The target was the bacterial coenzyme PQQ synthesis protein D (PqqD).

Target sequence: MRRKINKNDNLLELIPLKNEKFDWKINEEGLVQVIILRNSMLDRIVRVFFNTPKFMKIDLDKYGSFIWNCIDGTKNIEEIGQKFKEKFGEEVEPLYERLVTYINILRNNKFIKLVKESDIND

Starting nanobody, numbered sequentially along the chain: QVQLVESGGGSVQAGGSLRLSCAASGSISSLKYMGWFRQAPGKEREGVAALYTGGFLTYYANSVKGRFTVSLDNAKNTVYLQMNSLKPEDTALYYCAASDKNAGLPFSPDDFDYWGQGTQVTVSA

Predicted structure:
């Protein structure tokens, strides 16, 4: 039986997975920097003719870094939210609205993908 | 409608610092990204730094590596660009920009909907 995410699935039950094509590093304070290599065929053509830079760097703050570090393929978004609340308390409210928005930013930029627990077949 | 008003431009010697401000007003509750572009004479407008208005992330052009910092004061609806260790090649007209899209992390001007008038930054050798 084929399984897929449909419009009625609860987003909080989905499990985020990092996209392995993006490099990232952590400083002494636990803050994450994601490194984007723009290297599509079009990007390479533009660089040759227009000499544009091929790298971007994205700095995550303490909240974004904490959530990024929770994305390890073992937790759904609800569980990540619980850990986020445990770590930071009231300062992160409204918790799930902010978390879901951030997760969607990561997904829309292809830094992560969302999968159902049933699709974790490894 | 969103209005963006820049301030803080000026002239400085190489190695100096400037802080740009951009106050946003109007229908600002839908804004997702705010940031800074620049345009030097004879060049295309290029992305410098931007942030998601809900926090979590900021991003920078490689050319400003650790020298520039973008930040947002939500209470004042004002985005800042702290520019340190300025170089003559940083000389440009700097624009504040904003987007209400959830699209990718863009450095293209076409991805931003709202623009300020620009503030000149001149860095002498």
């Amino acid at each position: 039986m084929r399984r897929k995410i449909n419009k009625n699935d609860n987003l909080l039950e989905l499990i985020p997975l990092k996209n392995e094509k993006f490099d990232w590093k952590i400083n002494e304070e636990g803050l994450v920097q994601v490194i984007i290599l723009r290297n599509s065929m079009l990007d390479r053509i533009v660089r040759v003719f227009f000499n544009t830079p091929k790298f971007m760097k994205i700095d995550l703050d303490k909240y974004g870094s904490f959530i990024w570090n929770c994305i390890d393929g073992t937790k759904n978004i609800e569980e990540i939210g619980q850990k986020f609340k445990e770590k930071f308390g009231e300062e992160v409210e409204p918790l799930y609205e902010r978390l879901v928005t951030y997760i969607n930013i990561l997904r829309n930029n292809k830094f992560i993908k969302l999968v159902k627990e049933s699709d974790i077949n490894d | 409608q969103v209005q963006l008003v820049e301030s803080g431009g000026g002239s400085v010697q190489a190695g100096g610092s400037l802080r740009l401000s951009c106050a946003a007003s109007g229908s600002i509750s839908s804004l997702k990204y705010m940031g800074w572009f620049r345009q030097a004479p004879g060049k295309e407008r290029e992305g410098v730094a931007a942030l998601y208005t809900g926090g979590f992330l900021t991003y920078y052009a490689n050319s400003v590596k650790g020298r520039f910092t973008v930040s947002l004061d939500n209470a004042k609806n004002t985005v800042y660009l702290q520019m340190n260790s300025l170089k003559p090649e940083d000389t440009a007209l700097y624009y504040c920009a904003a987007s209400d899209k959830n699209a990718g992390l863009p450095f293209s001007p076409d991805d931003f909907d709202y623009w300020g008038q620009g503030t000149q930054v001149t860095v002498s050798a």

All structures and outcomes here were computed, and none was confirmed by experiment.

## F56H

In the F56H variant, predicted recognition of the target was far poorer than in the template, the best design so far. Phe56 in CDR2 had rested against the target's Tyr63, Gly64, Ile67, Arg98 and Tyr102, with backbone hydrogen bonds to Asp61. Histidine gave no reliable pose, perhaps being too polar for this largely hydrophobic site.

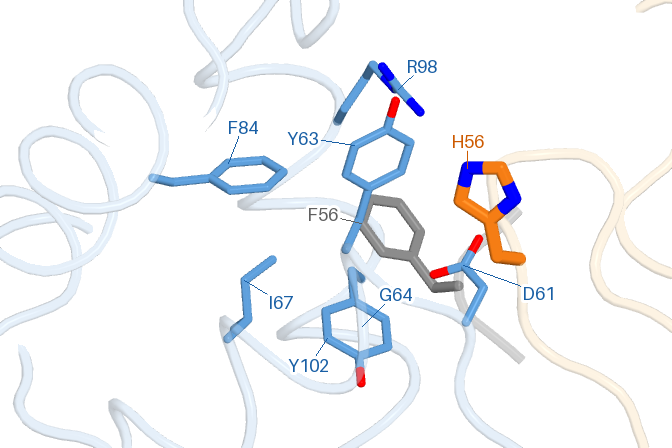
F56H beside target Asp61, Tyr63 and Tyr102, with the old side chain gray, the new one orange and target residues blue. In every panel, a dashed line is a polar contact in that particular model; the text follows the consensus of the predictions, so the two can differ.

## Y59E

Y59E left the nanobody a far weaker predicted binder. Tyr59 in CDR2 had packed against the target's Ile58, and with glutamate the complex could not be modelled confidently. A charge was probably a poor substitute for an aromatic ring beside that hydrocarbon side chain.

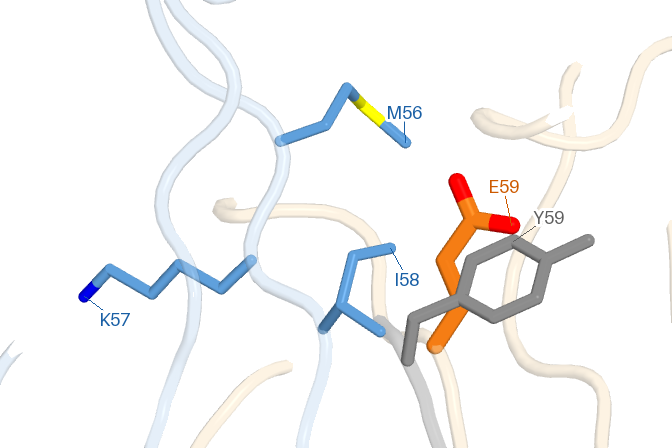
Y59E near target Met56, Lys57 and Ile58.

## F56V and T58H

For F56V with T58H, the prediction was a large regression from the template. Both CDR2 positions had made backbone-to-backbone hydrogen bonds, Phe56 with the target's Asp61 and Thr58 with its Asp59. No dependable pose remained. Valine may have underfilled the phenylalanine site, but the two effects could not be separated.

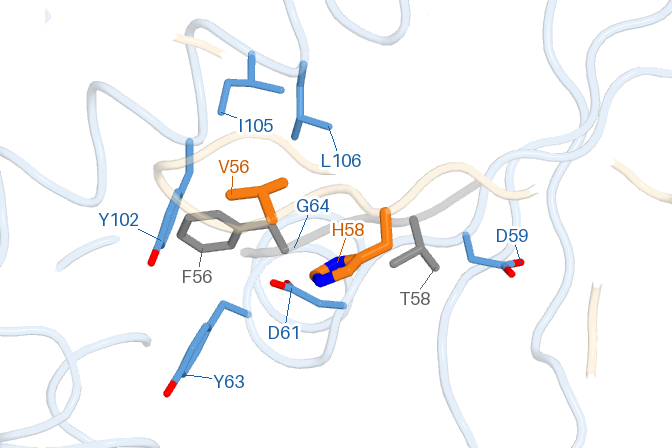
F56V and T58H near target Asp59, Asp61 and Tyr102.

## Y59P and N102S

With Y59P and N102S, modelled recognition was poorer than in the template. Pro59 only grazed the target's Ile58 and Asp59, and Ser102 in CDR3 lost a faint contact with target Asn108. Although binder Tyr33 gained packing on target Ile105, the bond from Thr58 to target Asp59 and one from Phe56 to target Asp61 disappeared. Proline may have distorted this stretch of backbone.

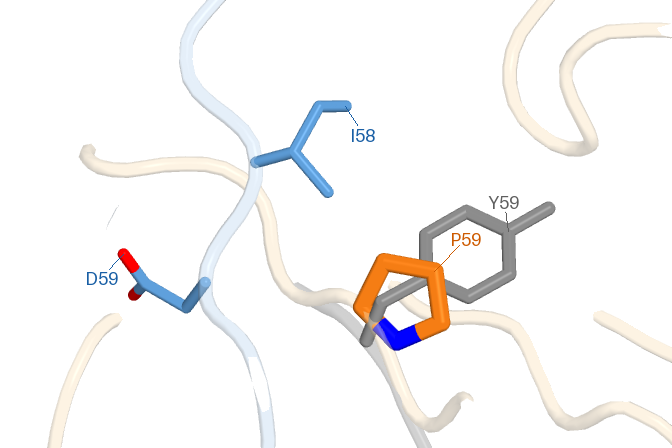
Y59P beside target Ile58 and Asp59.

## A103Q and G104R

A103Q and G104R made the nanobody a stronger predicted binder, and this variant became the template. Both original CDR3 residues had only brushed the target's Asn109. Gln103 made a backbone hydrogen bond to target Asn108, Arg104 lightly touched both asparagines, and binder Phe107 gained packing on target Ile36. Longer polar residues may have suited this polar helix end, though neither mutation was tested alone.

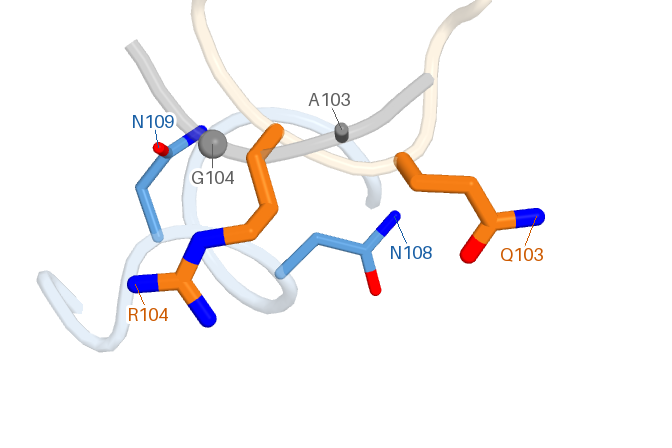
A103Q and G104R beside target Asn108 and Asn109.

## Y33L and F56L

The computed result for Y33L with F56L was an improvement on the template, and both were carried forward. In CDR1, Leu33 gave up tyrosine's marginal contact with target Ile105. The pose shifted, and Leu56 kept the bonds to target Asp61 while packing against Leu60, Tyr102, Ile105 and Leu106, an aliphatic-rich patch that plausibly suited leucine.

Binder Tyr52 gained a hydrogen bond to target Asn109, and binder Leu57 reached target Leu60. Losses included the bond from Gln103 to target Asn108. This variant alone could not apportion the gain.

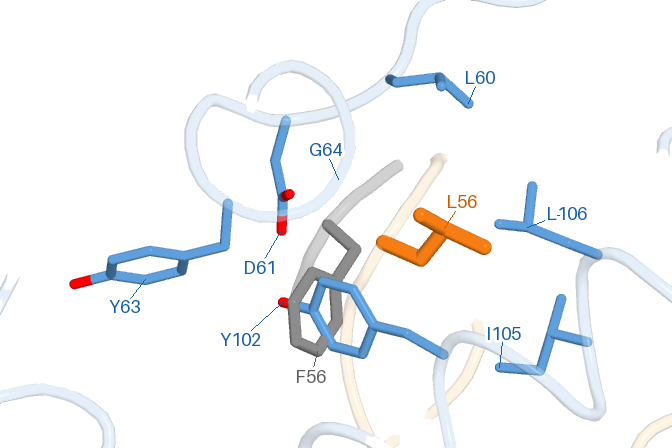
F56L among target Leu60, Asp61, Tyr102, Ile105 and Leu106.

## Y52G and N102R

In the variant carrying Y52G and N102R, predicted recognition fell far below the template's. Tyr52 in CDR2 and Asn102 had both packed on the target's Ile105, hydrogen bonding to its Asn109 and Asn108 respectively. No convincing pose emerged. Losing the ring or adding a bulky charge could each have been responsible.

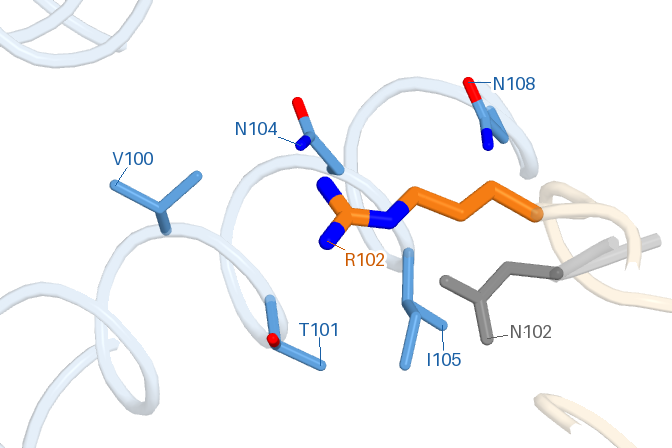
N102R near target Thr101, Ile105 and Asn108.

## Y52E

Y52E alone produced a much weaker predicted binder, with no reliable placement on the target. Tyrosine had offered both a ring to cover target Ile105 and a hydrogen bond to Asn109. Glutamate could accept hydrogen bonds but presumably could not replace that nonpolar surface.

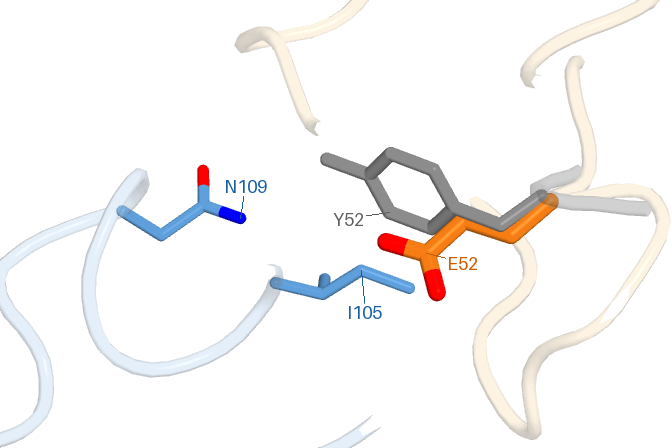
Y52E beside target Ile105 and Asn109.

## G54D and L56F

G54D with L56F was modelled as a regression from the template. Asp54 in CDR2 packed on the target's Thr101, which glycine had hardly touched. Phe56 returned to the site around target Tyr63, Ile67 and Arg98, abandoning Leu60, Ile105 and Leu106, and binder Arg104 lost its packing on target Asn109. Leaving the aliphatic patch may have outweighed the new contacts.

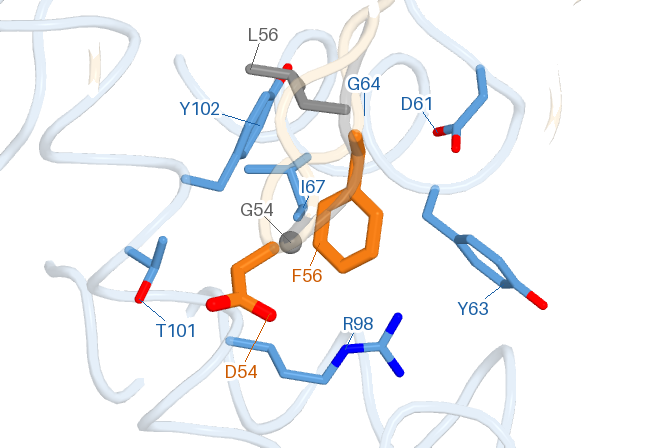
L56F and G54D near target Tyr63, Arg98, Thr101 and Tyr102.

## G54R and L57W

With G54R and L57W, computed recognition was far poorer than in the template. Gly54 had lain close to the target's Thr101 and Tyr102, and Leu57 in CDR2 had packed on its Ile58 and Leu60. No trustworthy pose was found. Either enlarged side chain might have crowded the interface.

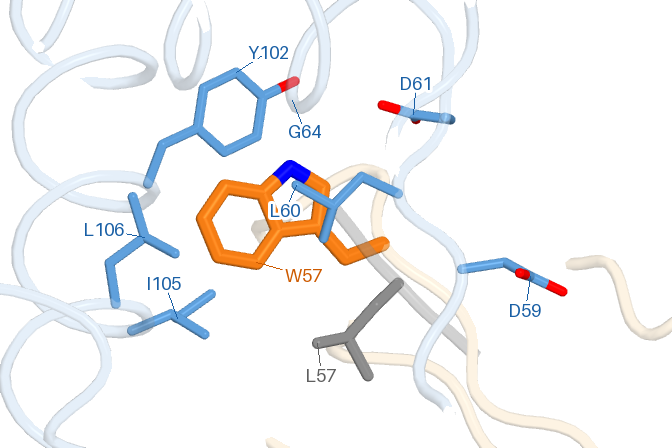
L57W near target Asp59, Leu60 and Ile105.

## L105R

L105R left the nanobody a far weaker binder in the prediction. Leu105 in CDR3 had packed on the target's Ile58 and made a backbone hydrogen bond to Asn109. Arginine yielded no dependable pose, probably because it brought a charge into a hydrophobic contact.

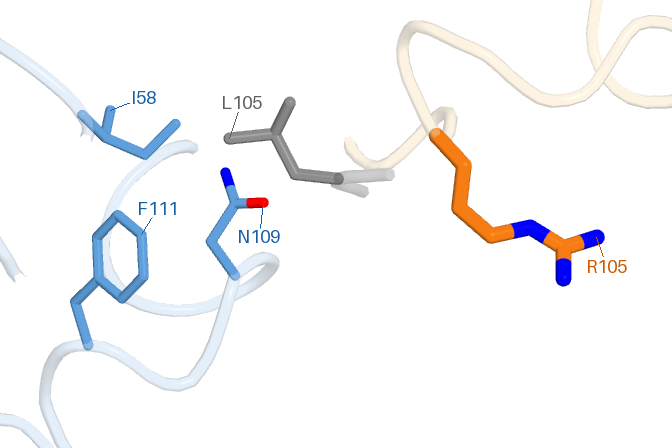
L105R near target Ile58, Asn109 and Phe111.

## L57F

For L57F, the prediction was an improvement, and the variant became the template. Phenylalanine packed on the same target residues as leucine, Ile58 and Leu60, while binder Tyr59 lost its contact with target Met56. The ring may have covered the hydrophobic pair more fully, but the contacts alone did not explain the gain.

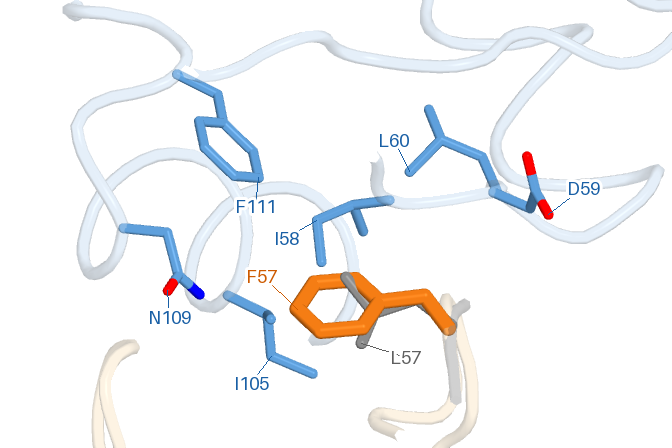
L57F beside target Ile58 and Leu60.

## L56F

In the L56F variant, predicted recognition was far poorer than in the template. Phe56 again left the target's Leu60, Ile105 and Leu106 for the site around Tyr63, keeping only the backbone-to-backbone bond with Asp61. The pose shifted, binder Phe57 moved onto target Tyr102 and Ile105, and binder Asn102 lost its bond to target Asn108. This isolated a preference for leucine in this background, possibly because it let both loops engage together.

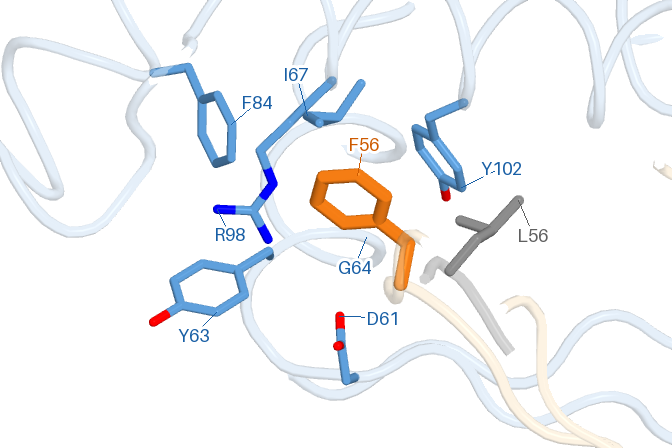
L56F near target Asp61, Tyr63, Ile67 and Tyr102.

## L56F and L105I

L56F with L105I gave a much weaker predicted binder. Ile105 retained leucine's contact with target Ile58 and bond to Asn109, adding packing on Met56 and Asn109. However, Phe56 again occupied the site around target Tyr63, the pose shifted, and binder Asn102 lost its bond to target Asn108. The resemblance to L56F alone pointed to phenylalanine as the cause.

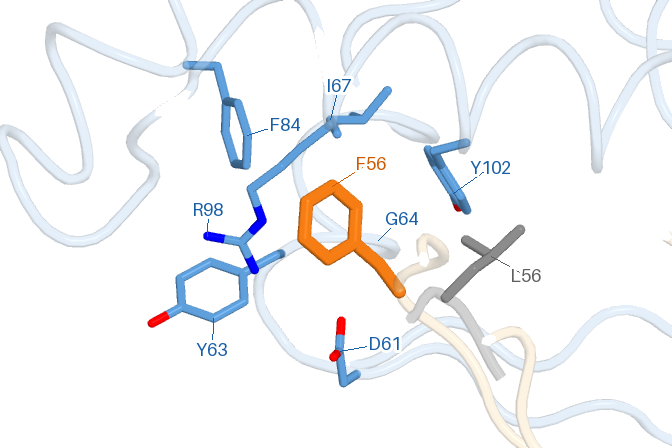
L56F near target Tyr63, Phe84, Arg98 and Tyr102.

## F57L and L105P

F57L with L105P was computed to be a large regression, with no credible pose. Phe57 had covered the target's Ile58 and Leu60, and Leu105 had engaged its Ile58 and Asn109. Since Leu57 had been tolerated earlier, proline was the likelier cause, perhaps by constraining the backbone that bonded to target Asn109.

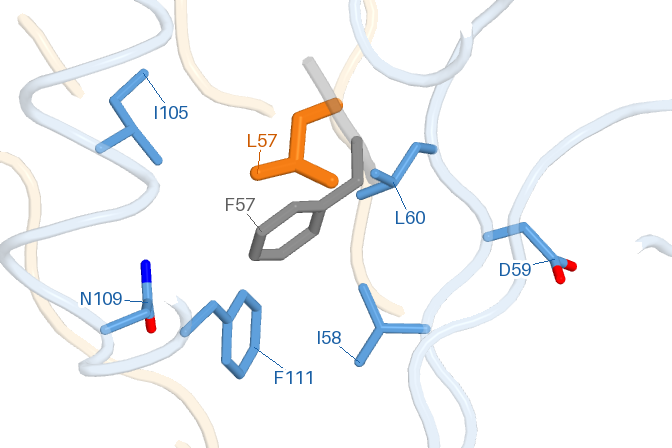
F57L near target Ile58, Leu60 and Phe111.

## L105I

With L105I alone, predicted recognition was about equal to the template's, and the mutation was not kept. Isoleucine preserved the packing on target Ile58 and the backbone bond to Asn109, while binder Phe57 gained contact with target Phe111. Either aliphatic isomer appeared to fit.

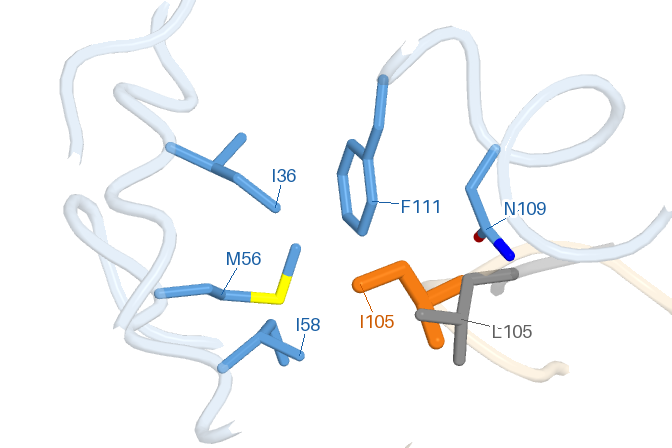
L105I near target Ile58, Asn109 and Phe111.

## What the predictions favored

The best design carried Y33L, F56L, L57F, A103Q and G104R, and was predicted to bind far better than the starting nanobody, with a confidently modelled interface.

Final sequence: QVQLVESGGGSVQAGGSLRLSCAASGSISSLKLMGWFRQAPGKEREGVAALYTGGLFTYYANSVKGRFTVSLDNAKNTVYLQMNSLKPEDTALYYCAASDKNQRLPFSPDDFDYWGQGTQVTVSA

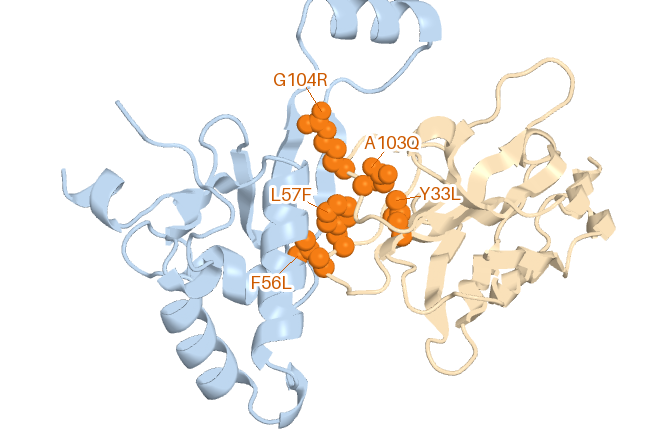
The final complex, with the target pale blue, the binder pale orange and the mutated side chains as orange spheres.

The predictions favored hydrophobic packing supported by backbone hydrogen bonds. In CDR2, position 56 did best as leucine, lying against target Leu60, Tyr102, Ile105 and Leu106 and bonded to Asp61. Position 57 preferred phenylalanine to leucine over target Ile58 and Leu60, and position 52 favored tyrosine against target Ile105 and Asn109.

In CDR3, binder position 105 suited leucine or isoleucine against target Ile58, with a backbone bond to Asn109. Binder Asn102 and Arg104 engaged the target around Asn108 and Asn109, although Arg104 sat near the like charge of target Lys110 and was never tested apart from Gln103.

The changes to avoid were glutamate at binder position 52 or 59, arginine at 105, histidine at 56, and a return to Phe56 alongside Phe57. Proline at 59 or 105, arginine at 54 and tryptophan at 57 also looked unfavorable, but were seen only in paired mutations.